Fitting a Helical Minibinder to a Heavy Metal-Binding Domain-Containing Protein

How do you grip a surface where greasy side chains lie among charged ones? Covering hydrocarbon is favorable, but every polar group stripped of its water needs a new partner. That was the problem posed by a site on our target, a heavy metal-binding domain-containing protein from Betaproteobacteria.

The target sequence, possibly one domain of the protein, was: MLLITTPALPEGLVVKKAWSLVSVTQAIQISRKTVAQSLGGLFTGTNDRDEFKEALRDLAAKAPAQANAITGIQSSSTSQQFANGTFLYLTLIGTPVFYEERKE

The starting design, an 83-residue minibinder, was: SNITREEGVALIRQALADFLAEMEKLLQKFRGSDLDEEIIELNSEFAEEIAEARIREARQSDDPERVARRFRREMASILAYYN

Here is the predicted structure of the unmutated complex.
Amino acid sequence: MLLITTPALPEGLVVKKAWSLVSVTQAIQISRKTVAQSLGGLFTGTNDRDEFKEALRDLAAKAPAQANAITGIQSSSTSQQFANGTFLYLTLIGTPVFYEERKE
Amino acid sequence: SNITREEGVALIRQALADFLAEMEKLLQKFRGSDLDEEIIELNSEFAEEIAEARIREARQSDDPERVARRFRREMASILAYYN
Repeated sequence: MLLITTPALPEGLVVKKAWSLVSVTQAIQISRKTVAQSLGGLFTGTNDRDEFKEALRDLAAKAPAQANAITGIQSSSTSQQFANGTFLYLTLIGTPVFYEERKE
Repeated sequence: SNITREEGVALIRQALADFLAEMEKLLQKFRGSDLDEEIIELNSEFAEEIAEARIREARQSDDPERVARRFRREMASILAYYN
């Protein structure tokens, strides 16, 4: 499934069908060391990168079976402190579509 | 058809290799953007899956050149999105 962050597909790909927006929210526990690494550009360490990838795969899994792309993918995140740790809440949204390559 | 099925498969494999090389360059350009970096990596994985489907299609096609051209255009369209 092709993943696109803008609402339009690249030139040469034609949307034939679109569906309602899909979304996922994932809570990610943050350590003090992991937060510092993320701010320094190391947030995408193996475990954190796996959770971003999992959230994107979960978003794709919410798409209809006929869909072959998700467009307009946006993320938002917020952190919240609880007694048991700090959590990052990652929300992904996107619009499932079926596209074909332009024939002519 | 203007080429053999095997020649069509070779064109698809070359188009995939060219695409993955360009995606690696994009990965360097977008380093530090968590969402873009992960999307580039996943789209590279999906391009390999799409290529395998196009190879299977080309091996059964009466027009394997058309299958290969379509795949190359699809990959070029995806790369143009990042430029």

Every structure and outcome here was computed rather than measured. Mutations were always in the binder, and each mutant was made from, and compared with, the best design so far, which I'll call the working design. The start had no reliable placement on the target, so I can't tell you what its residues touched.

We began in helix 2 with N43L, which exchanged an amide for a hydrocarbon of similar size. This mutant ranked lower, and its placement was uncertain too.

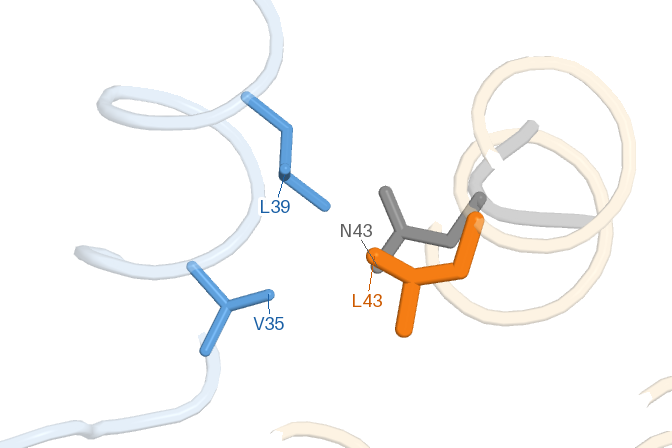
N43L near target V35 and L39, with the old binder laid onto the new pose, the old side chain gray, the new one orange and target residues blue. Only one of the repeated predictions is pictured each time, with dashes for its possible hydrogen bonds; the discussion ignores those that don't recur across predictions.

Next, F46L removed an aromatic ring from helix 2, while R73I removed a positive charge from helix 3. The pair came out behind. Neither mutation could be blamed individually, and there were no dependable contacts to consult.

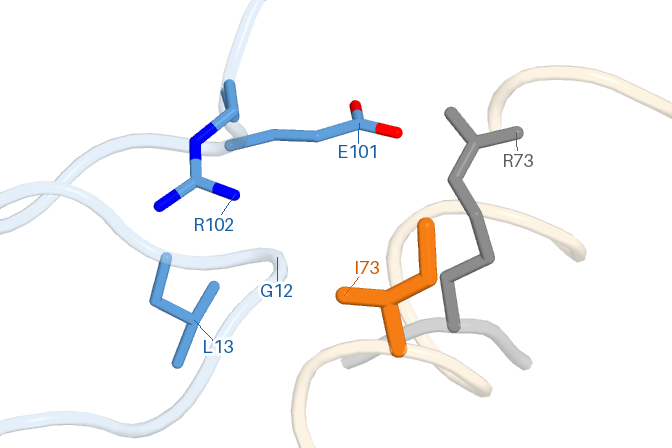
R73I with target G12, L13, E101 and R102.

N43I replaced the helix 2 asparagine with a greasy, beta-branched side chain. The prediction ranked it lower, again without settling how the proteins met.

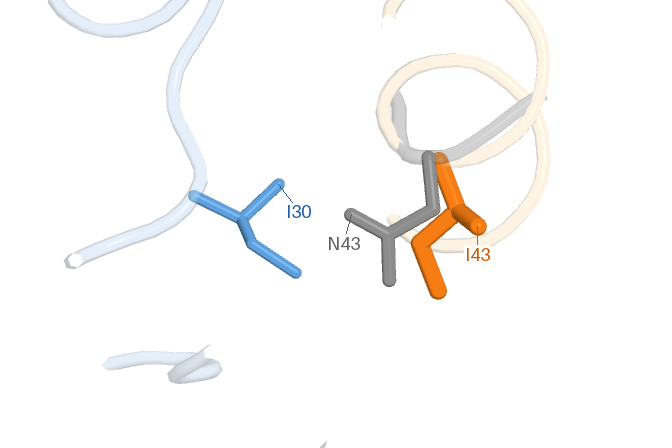
N43I near target I30, with the old binder laid onto the new pose.

N43Y with R73L put a phenol ring on helix 2 and a leucine on helix 3. Together they came out behind the start, with no trustworthy interface to explain why.

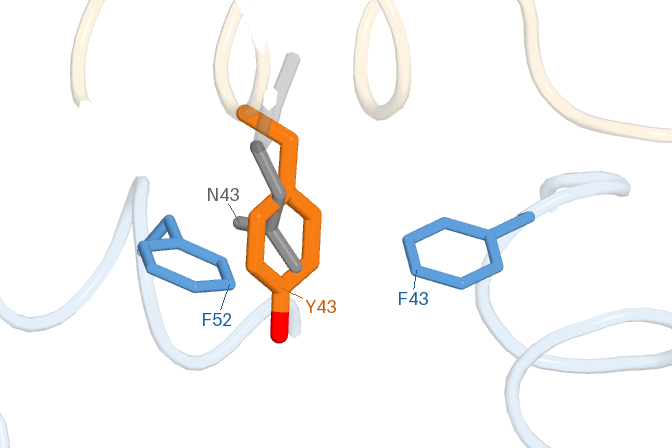
N43Y near target F43 and F52, with the old binder laid onto the new pose.

L42D turned a helix 2 leucine into an acid. It ranked lower. The placement stayed unclear, though aspartate's poor fit to helices may have contributed.

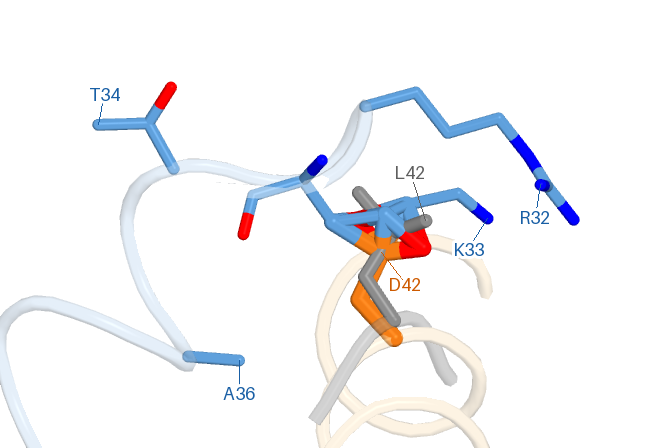
L42D near target R32, K33, T34 and A36, with the old binder laid onto the new pose.

On helix 3, S77R traded a small hydroxyl side chain for a long, positive one. The ranking hardly moved, and the complex remained unresolved.

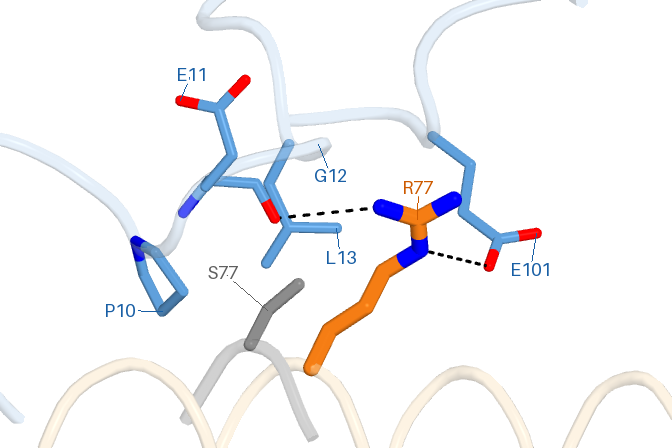
S77R with target P10, E11, G12, L13 and E101.

Then came N43Y alone. It finished behind the working design, still without a clear placement. Leucine, isoleucine and tyrosine had now all lost to asparagine, suggesting that its small polar group mattered.

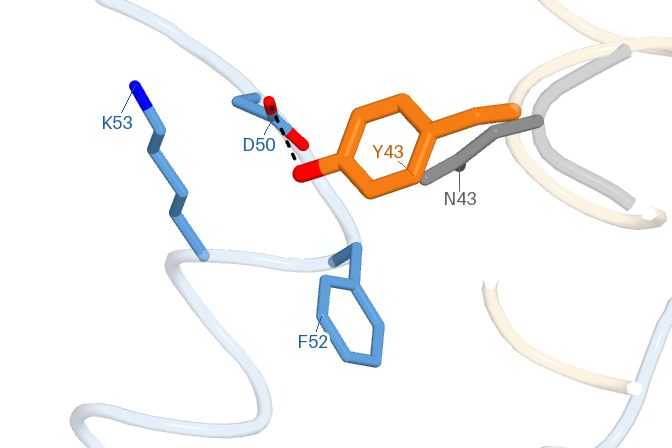
N43Y near target D50, F52 and K53, with the old binder laid onto the new pose.

D36L swapped an acid early in helix 2 for a hydrocarbon. This mutant ranked about level, and no dependable interface emerged.

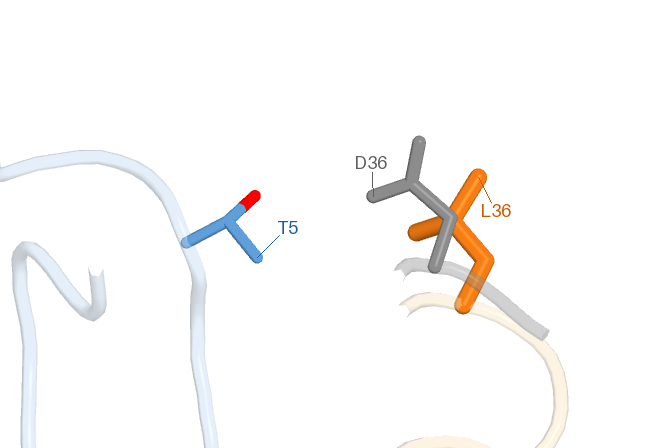
D36L with target T5.

E41D kept a negative charge on helix 2 but shortened its reach by one carbon. The result was roughly a tie, with the binder's position still in doubt.

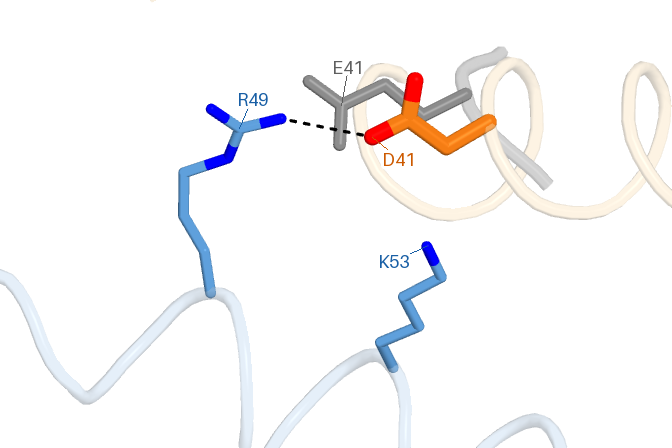
E41D with target R49 and K53.

E37Q and E45Y replaced two helix 2 acids with an amide and a phenol. That combination ranked lower. Losing negative charge may have hurt, but no reliable contacts supported that guess.

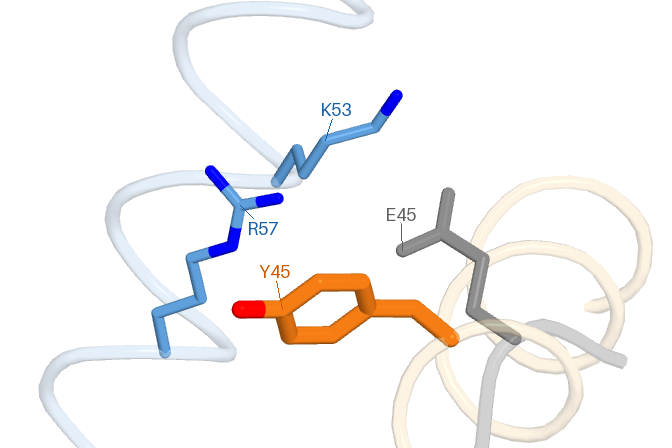
E45Y with target K53 and R57.

D34G removed an acidic side chain, whose contacts were unknown, from the loop before helix 2. The mutant came out far ahead and became the working design. The binder now had a well-defined predicted position, although G34 itself only grazed target F52. So slight a contact hardly explains so large a gain. Perhaps glycine let the loop turn more comfortably, or spared a carboxylate from sitting against an aromatic ring.

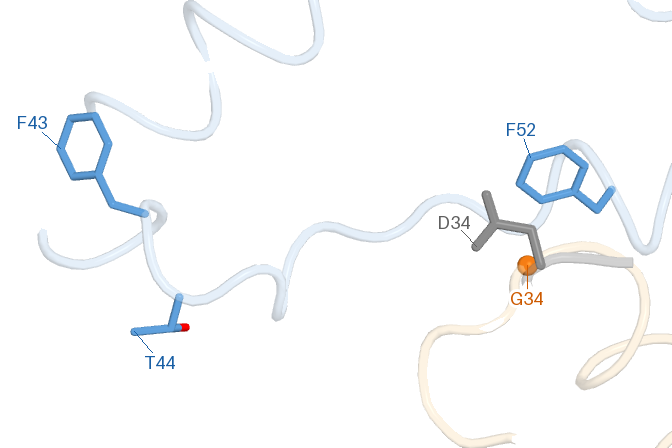
D34G with target F43, T44 and F52.

On that background, N43D and E45D changed helix 2 together. Binder N43 had rested against target L2 and L3 and hydrogen-bonded to the latter's backbone, while binder E45 had formed salt bridges with target K53 and R57. The mutant ranked far lower, and its placement became uncertain. Aspartate lacks asparagine's hydrogen-bond donor and glutamate's reach, so either mutation could have been responsible.

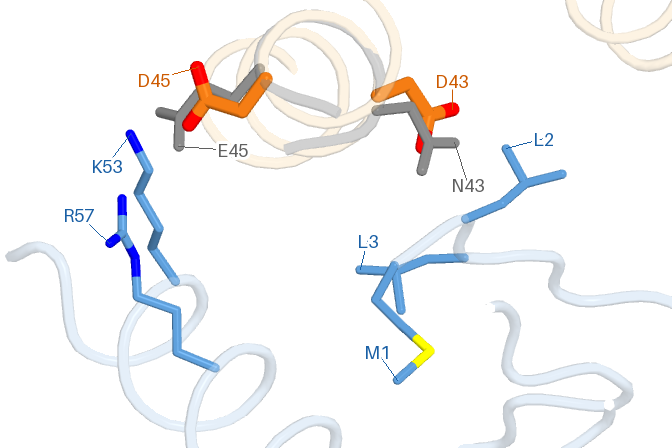
N43D and E45D with target M1, L2, L3, K53 and R57, the mutant laid onto the earlier design's pose.

F46Y added a hydroxyl to a helix 2 ring that had leaned on target M1 and L2. It ranked higher and was carried forward. The tyrosine kept both contacts and hydrogen-bonded to target Y99, although binder N43 lost touch with target L2. The likely advantage was a polar link added without giving up the ring's packing.

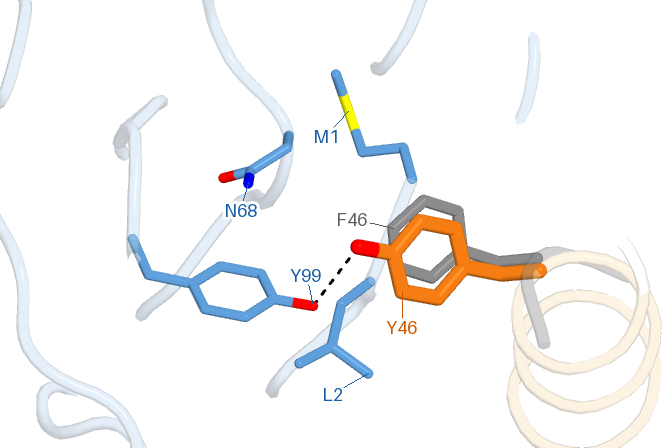
F46Y with target M1, L2, N68 and Y99.

E38T shortened a helix 2 residue that had lain against target R49, F52 and K53 and formed a salt bridge with that arginine. It came out about even and was not kept. Threonine touched target F52, K53 and L56, while binder E37 stopped packing against target R49. Apparently the salt bridge was dispensable, or the new nonpolar contact made up for it.

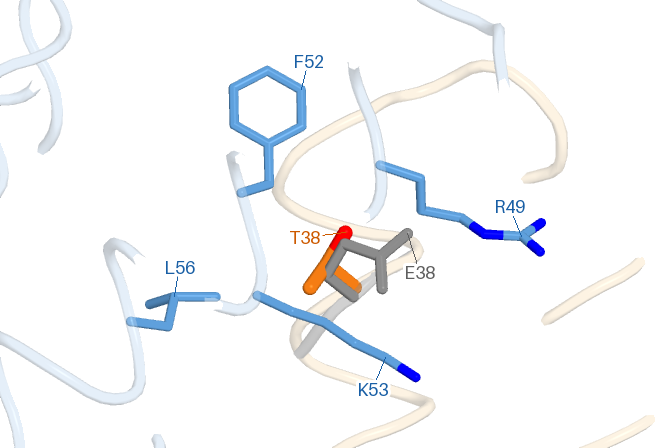
E38T with target R49, F52, K53 and L56.

I78L moved a methyl branch in a helix 3 side chain that had touched target L2. The prediction put this mutant behind. Leucine still reached target L2, but binder E74 lost its hydrogen bond to target Y99. The altered shape may have nudged the neighboring interface.

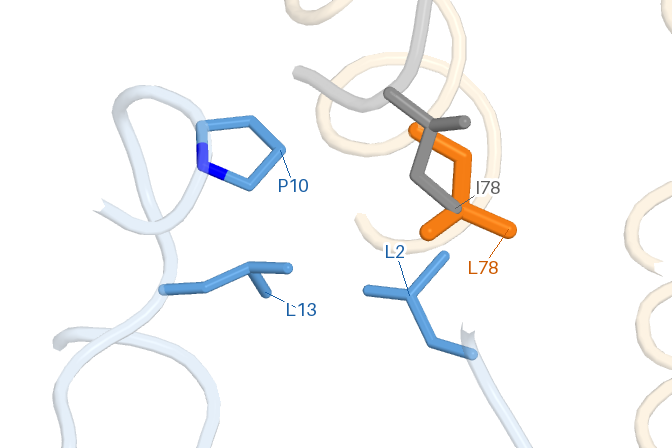
I78L with target L2, P10 and L13.

E38A returned to the glutamate beside target R49, F52 and K53, cutting it back to a methyl group. This mutant came out ahead and became the working design. Alanine sat against target F52 and K53, and binder E41 gained packing against target R49. Since threonine had also removed the charge without a gain, alanine's smaller size or stronger preference for helices probably made the difference.

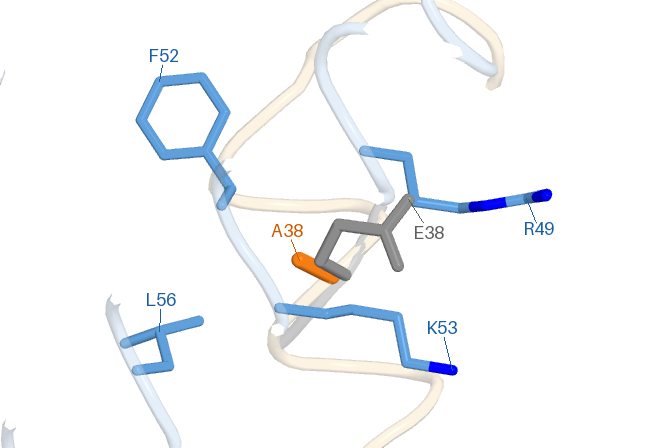
E38A with target R49, F52, K53 and L56.

E74L and A80S came together on helix 3. Binder E74 had hydrogen-bonded to target Y99 and made a backbone hydrogen bond with target E101, whose negative charge lay close to its own. Binder A80 had made no consistent contact. The pair ranked higher, and both were kept.

Binder L74 now nestled against target L13, Y99 and E101, while binder S80 just brushed target P10 and E11. Elsewhere, binder L35 gained contact with target I73, and binder E37 lost its salt bridge to target R49. Binder Y46 shifted from target L2 to L3 and gave up its hydrogen bond to target Y99. Replacing charge repulsion with nonpolar packing plausibly helped, but neither mutation was tested alone.

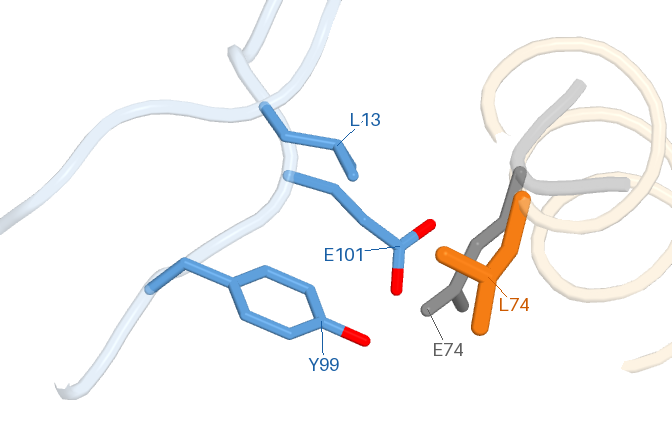
E74L with target L13, Y99 and E101.

L35F and N43Q enlarged two helix 2 residues. The leucine had touched target F52, L56 and I73, and the asparagine had both packed against target L3 and bonded to its backbone. This mutant ranked lower. Phenylalanine met target F52, I73, S75 and L92 but left L56, and glutamine hydrogen-bonded to the backbone of target M1 and L3 without the earlier packing. On helix 3, binder L74 lost target Y99 and E101, and binder S77 lost target L13. Extra bulk at either position may have levered that helix away.

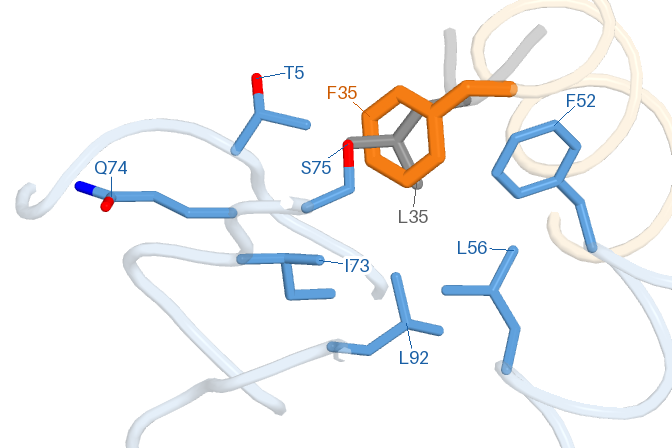
L35F with target T5, F52, L56, I73, Q74, S75 and L92.

The best design overall therefore carried D34G, E38A, F46Y, E74L and A80S. It ranked far higher than the start, with a confidently predicted interface.

Its sequence was: SNITREEGVALIRQALADFLAEMEKLLQKFRGSGLDEAIIELNSEYAEEIAEARIREARQSDDPERVARRFRRLMASILSYYN

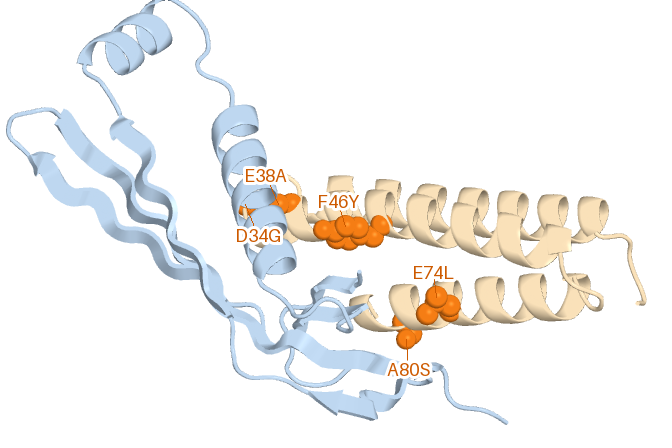
The whole final complex, with the target pale blue, the binder pale orange and side chains that differ from the start as orange spheres.

So what did this target want? The predictions favored glycine at binder position 34, followed by a helix with a closely fitted nonpolar face. There, binder L35, A38, I39 and L42 covered the patch around target L3, F52, L56 and I73. Alongside, binder E41 and E45 offered long acidic side chains to target R49, K53 and R57. Position 43 favored asparagine, bonded to the backbone of target L3, and position 46 favored tyrosine, lying against target M1 and L3.

On helix 3, the favored design set leucine at 74 against target L13 and Y99, and isoleucine at 78 against target L2. Binder S77 hydrogen-bonded to the backbone of target E11. Binder Y81 bonded to target T5 amid target I4, T6 and P10, while binder R54 and R70 paired with target E101, though those three binder positions were never varied.

The predictions disfavored greasy replacements at 43, aspartate at 42 and leucine at 78. With less certainty, because the mutations came in pairs, they also argued against aspartates at 43 and 45, extra bulk at 35 and 43, and an acid facing target E101.